Refining a nanobody against an anti-sigma factor antagonist

The surface that this nanobody covers is a patch of helices and adjoining loops on an anti-sigma factor antagonist from a Chloroflexota bacterium. It mixes exposed hydrophobic side chains with polar and charged ones.

Target sequence: MSHSAFSDPHRIQYFEVIGRVDGTNTVSLFETLDKAIANGFTQLILDLNGVVYINSAGLRELVMIFKRVQQKGGMLHIANPSDYVKTVLELVGLDTLFEIHTNFSLDLLNLSRDNGSILHPQICYLS

Starting nanobody sequence: QVQLQESGGGLVQAGGSLRLSCAASGSTSGILVMGWYRQAPGKEREQVAGIFRDGSTNYADSVKGRFTISRDNDTVYLQMNSLKPEDTAVYYCAALKFPSRGSLDFTIYWGQGTQVTVSS

Folding the sequences together gives this model.
Amino acid sequence: MSHSAFSDPHRIQYFEVIGRVDGTNTVSLFETLDKAIANGFTQLILDLNGVVYINSAGLRELVMIFKRVQQKGGMLHIANPSDYVKTVLELVGLDTLFEIHTNFSLDLLNLSRDNGSILHPQICYLS
Amino acid sequence: QVQLQESGGGLVQAGGSLRLSCAASGSTSGILVMGWYRQAPGKEREQVAGIFRDGSTNYADSVKGRFTISRDNDTVYLQMNSLKPEDTAVYYCAALKFPSRGSLDFTIYWGQGTQVTVSS
């Protein structure tokens, strides 16, 4: 997917994730993202600036989300991973499946300016 | 825990070849993937190549076709052919180990690095 994936803001859902991506949150990042996919959002952005840990359960969740959005012709974008998280993703080869963005800001997409059509940022507490 | 020892760096003319080695020792049974990173002065560390237990590999676009990663037990090699001045960097071995008992977190181990210098 190229940067043109952000050309339709009506299809973008942004989430700020805070805590550990370790499989322990039961209100679940997966449920929230699956609902967004069901509502027609095909470009999912997970901003990981607040995430310092990821483990095997967390990676499995990310892969499941990716597969779900890919089935709808979309993409899972990982924004602002820490050096640790980025290194884990690179070593396991998942950086080739996801679109990785460093220095991402929601302002770069002008999402706050579209009247009634822009996804509201959501915060997922995972600890 | 895990110790990583790199060797094989050095000075070589452009177009030349080098072979890097990384030997893992200690508690190596949980290592999922080993790989090579590099860091040139003033630049961020970047992935070069990786190899999983099952032998599957990945490469950065900048080295595809020139570099080959391979493994013999707990030793990983990087064969670097057709070297260019822009390949000059400190090369680091990395290993990602499965979570230990009582933790689901991966552990990343790094070697001390070996200098590769490619002269024009």

All structures and binding effects described here are computed, not measured. Numbering is sequential along each chain rather than by an antibody scheme, and residues belong to the nanobody unless labelled as the target's.

The starting design uses both its framework and its three binding loops, CDR1 to CDR3. Val33, Tyr37 and Leu96 gather around target Leu91, while CDR3 also reaches target Tyr53, Asn55 and Tyr84. Each mutant is made from, and compared with, the best design so far, called the baseline.

1. Leu32 to Tyr changes a CDR1 residue that only grazes target Val92. Taken alone, this mutant is predicted to bind less tightly than the baseline. It has no reliable placement on the target, so any explanation is tentative, but the ring may disturb the loop's shape.

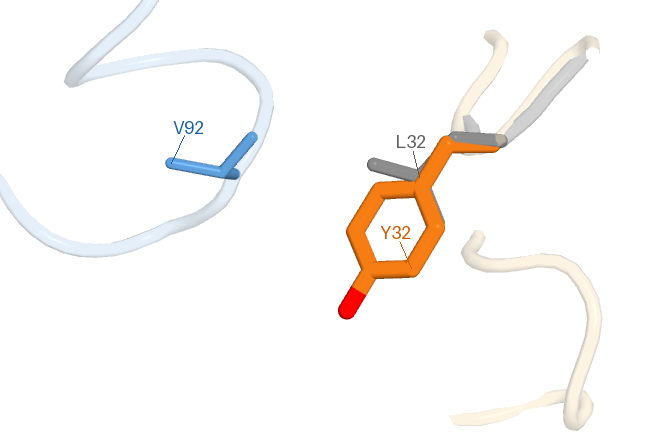
Leu32 to Tyr is overlaid on the baseline pose near target Val92, with the old side chain gray, the new one orange and the target residue blue. These views use one predicted model apiece and draw its polar contacts as dashes; the description keeps to bonds found in a majority of the models.

2. Val33 to Trp alters a CDR1 residue resting against target Leu91. Set against the baseline, its computed binding is inferior. No dependable bound arrangement emerges, possibly because the indole is too large for the space valine fills.

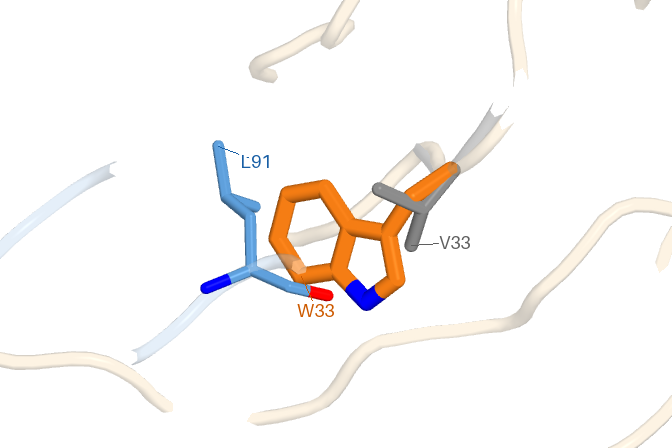
Val33 to Trp is overlaid on the baseline pose beside target Leu91.

3. Leu96 to Tyr changes a CDR3 residue that also touches target Leu91. The replacement is predicted to be unfavorable for binding. The complex becomes uncertain, and a rigid ring with a polar tip may fit poorly in this hydrophobic cluster.

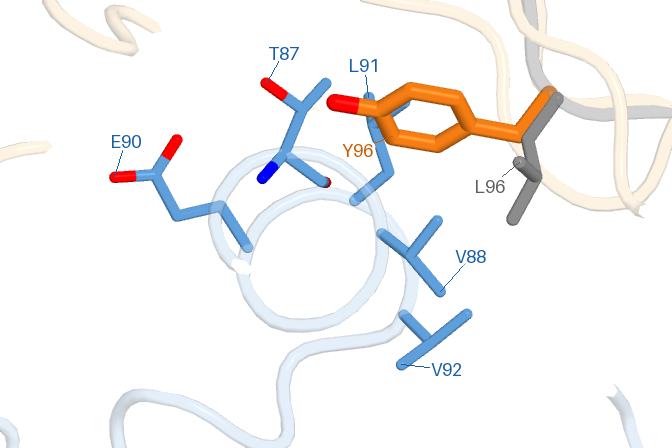
Leu96 to Tyr is overlaid on the baseline pose near target Val88, Leu91 and Val92.

4. Leu32 to Pro returns to the residue that brushes target Val92. As a variant of the baseline, it is modelled as a weaker binder. Its contacts cannot be assigned reliably. Since both tyrosine and proline fare worse, leucine may help to support the conformation of CDR1.

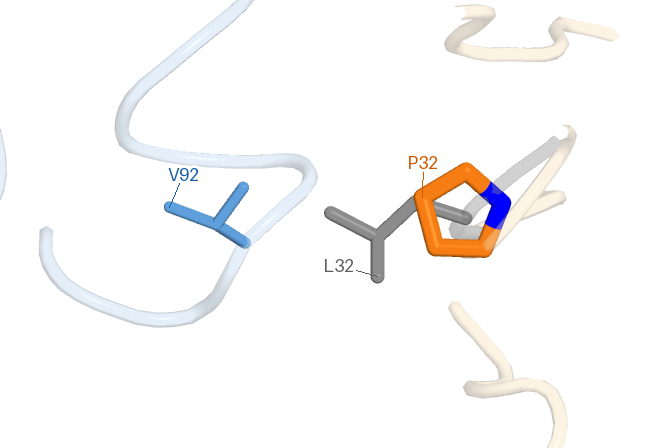
Leu32 to Pro is overlaid on the baseline pose near target Val92.

5. Leu96 to Phe again replaces the CDR3 contact with target Leu91. On its own, this mutant is expected to bind less tightly than the baseline. Its placement is also uncertain. Phenylalanine lacks tyrosine's hydroxyl, so ring size or shape is the likelier shared problem.

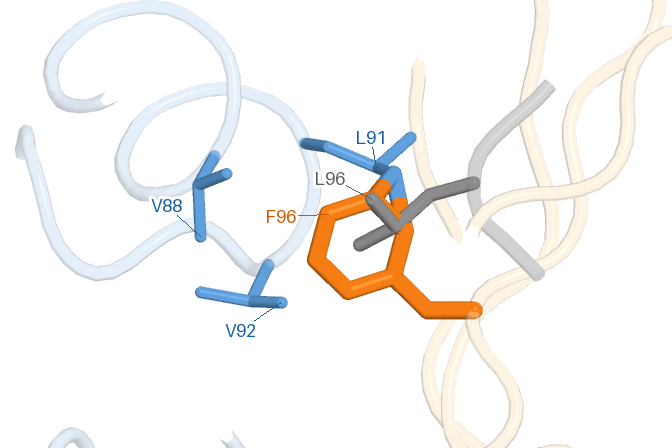
Leu96 to Phe is shown with target Val88, Leu91 and Val92.

6. Phe106 to Tyr modifies a CDR3 residue that lies against target Asn55, Ser56, Leu59 and Val88 and makes a backbone hydrogen bond to target Tyr84. Compared with the baseline, its predicted binding is inferior. No trustworthy complex results; perhaps the added hydroxyl finds neither room nor a polar partner.

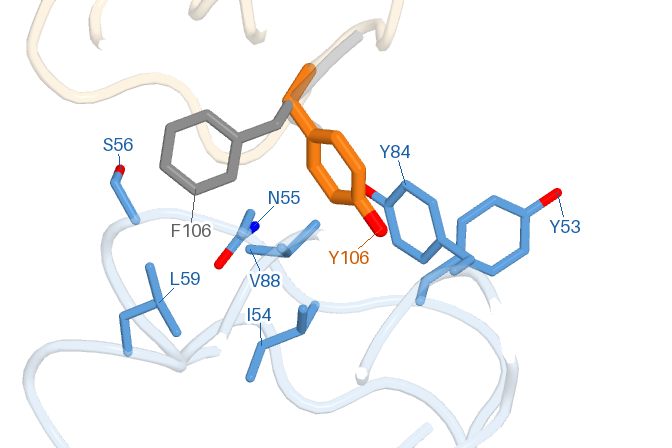
Phe106 to Tyr is overlaid on the baseline pose among target Asn55, Ser56, Leu59, Tyr84 and Val88.

7. Asn58 to Arg changes a CDR2 residue with no persistent target contact. The replacement is computed to be favorable for binding and joins the baseline. Arginine forms a salt bridge with target Asp95, hydrogen-bonds to the backbone of target Glu90 and lies against target Gly93. Its length and positive charge probably let it engage partners beyond asparagine's reach.

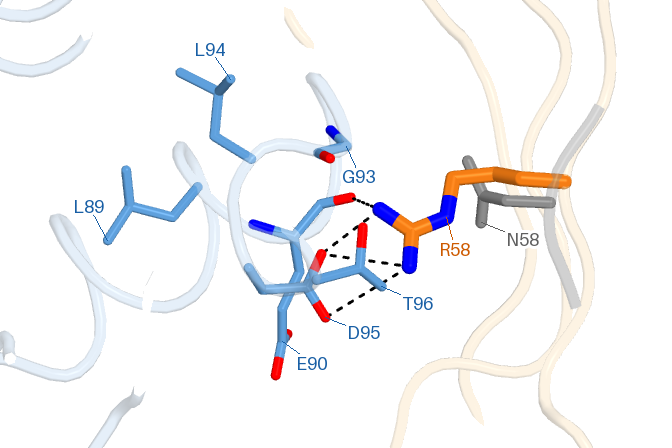
Asn58 to Arg is shown with target Glu90, Gly93 and Asp95.

8. Asp105 to Glu lengthens a CDR3 side chain that touches and hydrogen-bonds to target Tyr53. This variant of the baseline is predicted to be about as effective a binder, and is not kept. Glutamate still touches target Tyr53, and both it and Leu104 make backbone hydrogen bonds to that residue, which may offset the original bond.

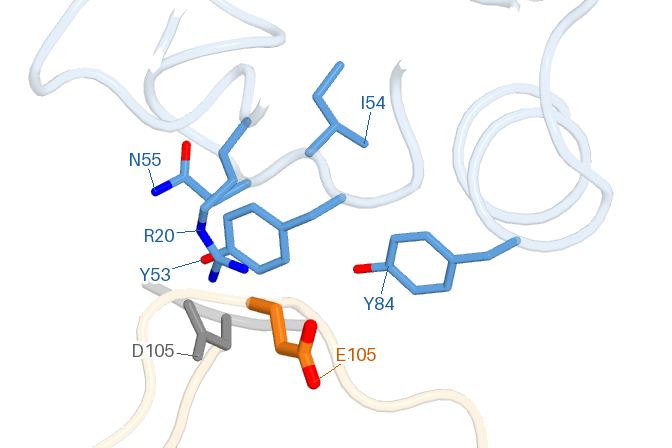
Asp105 to Glu is shown with target Arg20, Tyr53 and Asn55.

9. Phe52 to Asn replaces a CDR2 ring resting on target Val92. Taken alone, the mutant is expected to bind about as tightly as the baseline, which stays unchanged. Asparagine only skims target Leu91, and Phe98 loses contact with target Ser56. The lost packing apparently contributes little.

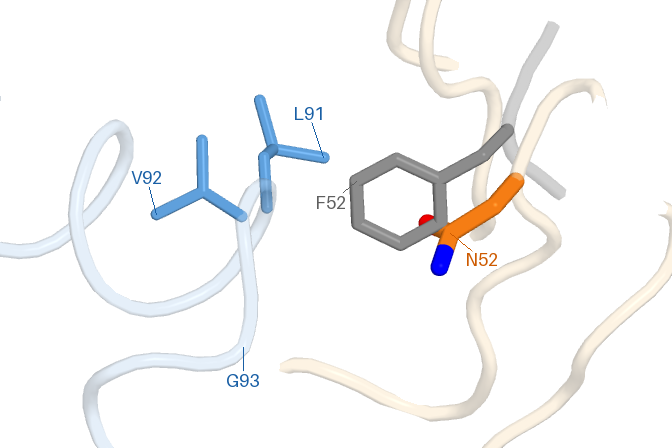
Phe52 to Asn is shown with target Leu91, Val92 and Gly93.

10. Arg58 to Ile changes the residue that engages target Glu90, Gly93 and Asp95. Set against the baseline, its computed binding is far inferior. The mutant has no reliable bound position. A short hydrocarbon can supply neither the salt bridge nor the hydrogen bond, which supports the inference that these give arginine its advantage.

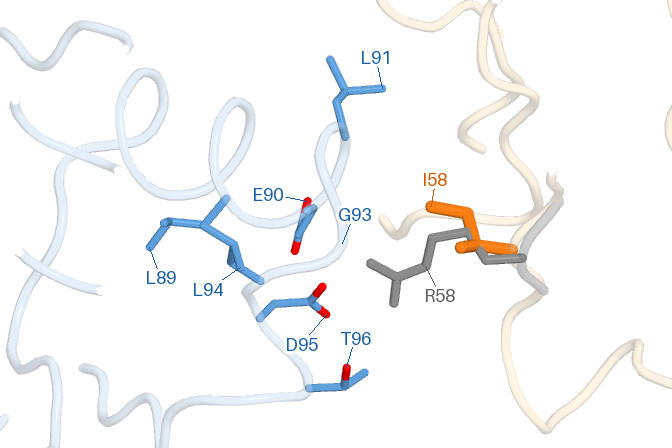
Arg58 to Ile is overlaid on the baseline pose near target Glu90, Gly93 and Asp95.

11. Leu104 to Phe alters a CDR3 residue touching target Asn55. The replacement is predicted to be neutral for binding and is not adopted. Phenylalanine retains that contact and adds a main-chain hydrogen bond with target Ser56, but Phe106 loses its bond to target Tyr84. Gain and loss may cancel.

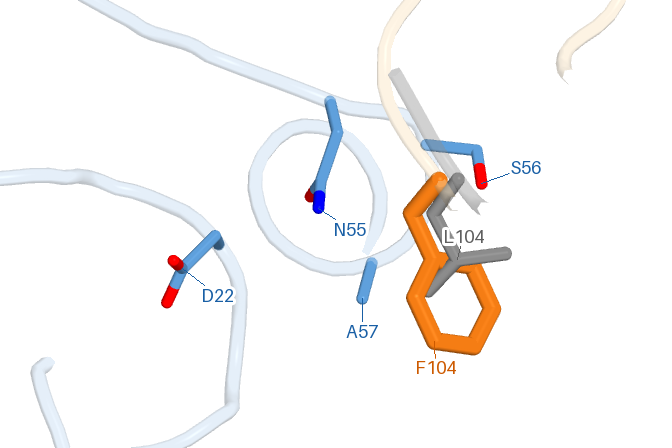
Leu104 to Phe is shown with target Asn55, Ser56 and Ala57.

12. Phe106 to Ala removes the ring lying against target Asn55, Ser56, Leu59 and Val88. The mutant is modelled as a roughly equal binder, and the baseline retains phenylalanine. Alanine keeps only the backbone hydrogen bond to target Tyr84, and Leu104 leaves target Asn55. Other contacts may compensate: Leu96 meets target Val88, Phe98 meets target Asn55, and Asp105 forms a salt bridge with target Arg20.

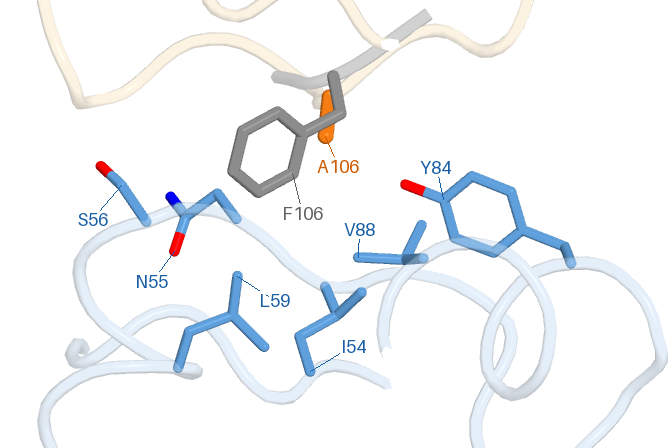
Phe106 to Ala is shown with target Asn55, Ser56, Leu59, Tyr84 and Val88.

13. Pro99 to Leu changes a CDR3 residue with no persistent target contact. On its own, this mutant is predicted to bind far more tightly, and it becomes the baseline. Leucine makes no lasting contact either. However, Tyr37 now touches target Thr87, Asp105 hydrogen-bonds to target Asn55, and Leu104 trades its contact with target Asn55 for a backbone hydrogen bond to target Ser56. Releasing proline's backbone constraint plausibly lets the loop settle better.

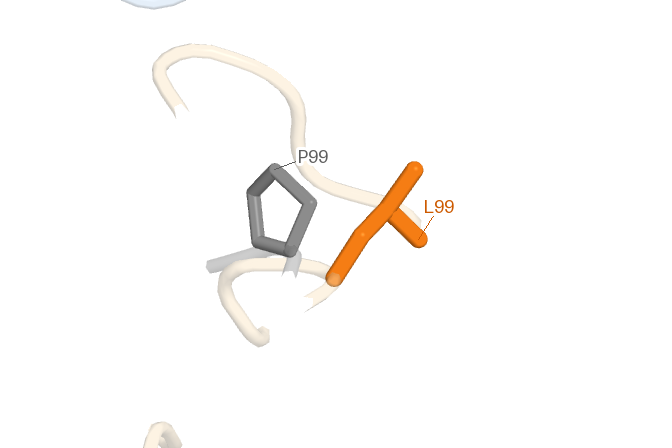
Pro99 to Leu is shown with no target residue near enough to draw.

14. Phe98 to Tyr modifies a CDR3 ring touching target Ser56. Compared with the baseline, its computed binding is essentially indistinguishable, and it is not kept. The ring holds its contact, Phe106 gains a backbone hydrogen bond to target Tyr53, and Tyr37 leaves target Thr87. The hydroxyl appears to add little.

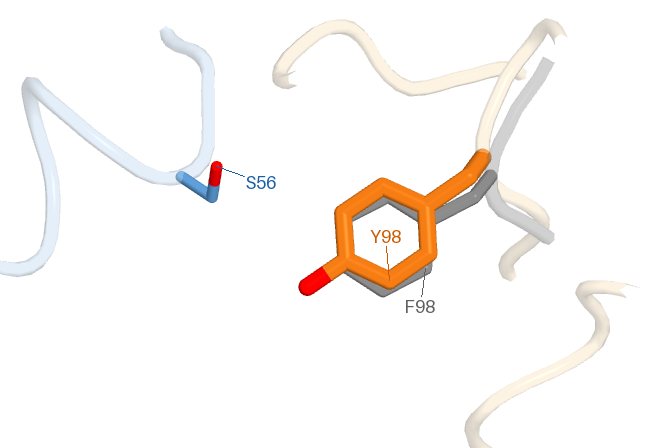
Phe98 to Tyr is shown with target Ser56.

15. Val33 to Leu enlarges the CDR1 side chain against target Leu91. The replacement is predicted to be strongly unfavorable for binding. Leucine touches both target Leu91 and Val92, and Phe52 reaches target Gly93, but Tyr37 loses its packing against target Thr87 and Glu90. As with tryptophan, extra bulk is the likely cause, here perhaps displacing the framework.

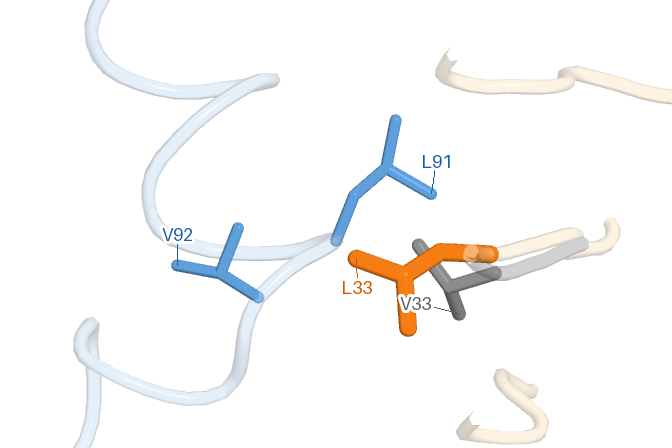
Val33 to Leu is shown with target Leu91 and Val92.

16. Asp105 to Thr replaces a residue that now hydrogen-bonds to target Tyr53 and Asn55 while resting against the former. As a variant of the baseline, it is modelled as a weaker binder. Threonine keeps the packing but neither bond, and Leu104 loses a backbone hydrogen bond to target Ser56, although Ser103 gains backbone bonds to target Tyr53 and Asn55. Given the earlier tolerance of glutamate, a carboxylate seems preferred.

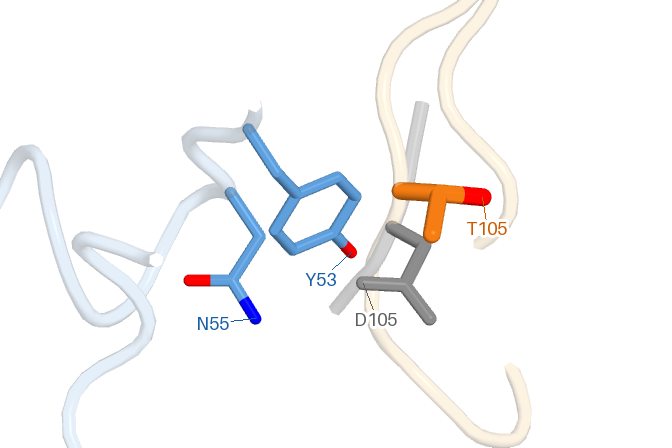
Asp105 to Thr is shown with target Tyr53 and Asn55.

17. Leu96 to Ile moves the branch point of a side chain touching target Leu91. Taken alone, this mutant is expected to bind far less tightly than the baseline. Isoleucine keeps that contact and adds target Val88, while Ala94 also reaches target Leu91, so the contacts do not explain the loss. Together with the aromatic mutants, the result suggests that leucine's particular shape matters.

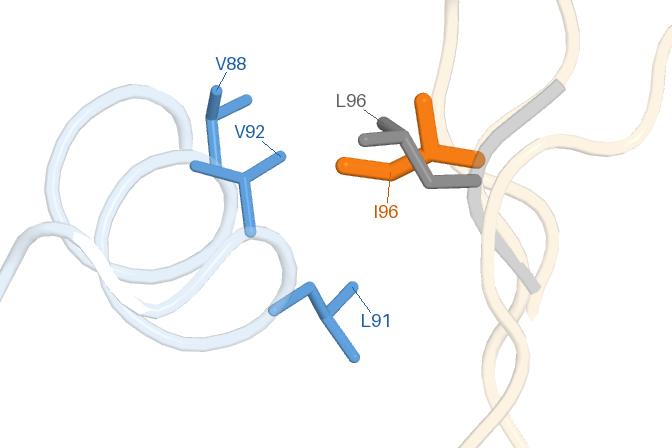
Leu96 to Ile is shown with target Val88, Leu91 and Val92.

18. Leu104 to Glu changes a residue that engages target Ser56 through backbone hydrogen bonds. Set against the baseline, its predicted binding is superior, and the replacement is kept. Glutamate preserves those bonds, adds a side-chain hydrogen bond to target Ser56, touches target Ala57 and forms a salt bridge with target Arg60. Its carboxylate probably exploits polar partners that leucine and phenylalanine cannot.

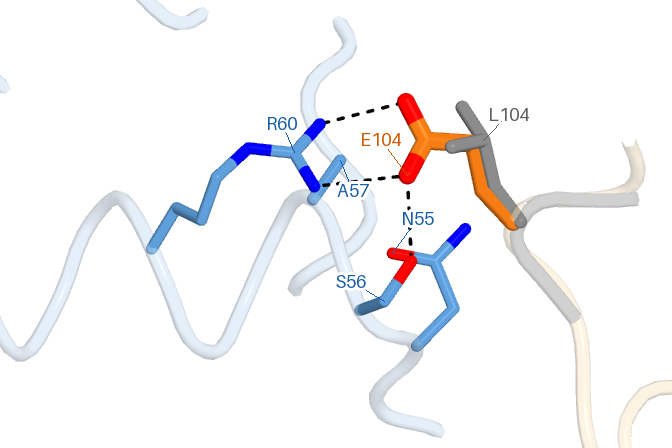
Leu104 to Glu is shown with target Ser56, Ala57 and Arg60.

The best design overall combines Asn58 to Arg, Pro99 to Leu and Leu104 to Glu. It is predicted to bind far better than the starting nanobody, and its interface is modelled with confidence.

Final sequence: QVQLQESGGGLVQAGGSLRLSCAASGSTSGILVMGWYRQAPGKEREQVAGIFRDGSTRYADSVKGRFTISRDNDTVYLQMNSLKPEDTAVYYCAALKFLSRGSEDFTIYWGQGTQVTVSS

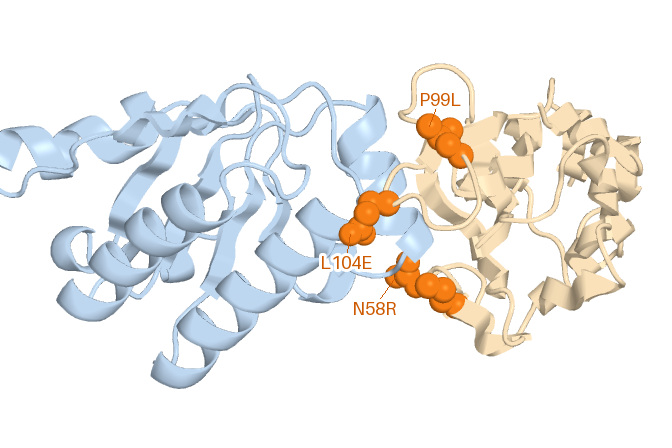
The final complex has the target in pale blue and the nanobody in pale orange, with the changed side chains as orange spheres.

For this target, the predictions favor a closely fitted hydrophobic center flanked by complementary charges. Val33, Tyr37 and Ile108 cover target Leu91, Trp110 meets target Thr87, and Tyr37 and Gln47 hydrogen-bond to target Glu90, although of these only position 33 is tested. Small valine is preferred there, and leucine at positions 32 and 96. Around this center, the predictions favor a long cation, Arg58, facing target Asp95, an acidic Glu104 facing target Arg60, and a carboxylate at position 105 beside target Tyr53 and Asn55. They also strongly favor leucine over proline at position 99, probably through loop shape.

Positions 52 and 98 tolerate the replacements tried, and Phe106, despite its broad contacts, can give way to alanine. The changes that the predictions discourage are added bulk at position 33, an aromatic ring or altered branching at 96, tyrosine or proline at 32, tyrosine at 106, and loss of the charged groups at 58 and 105.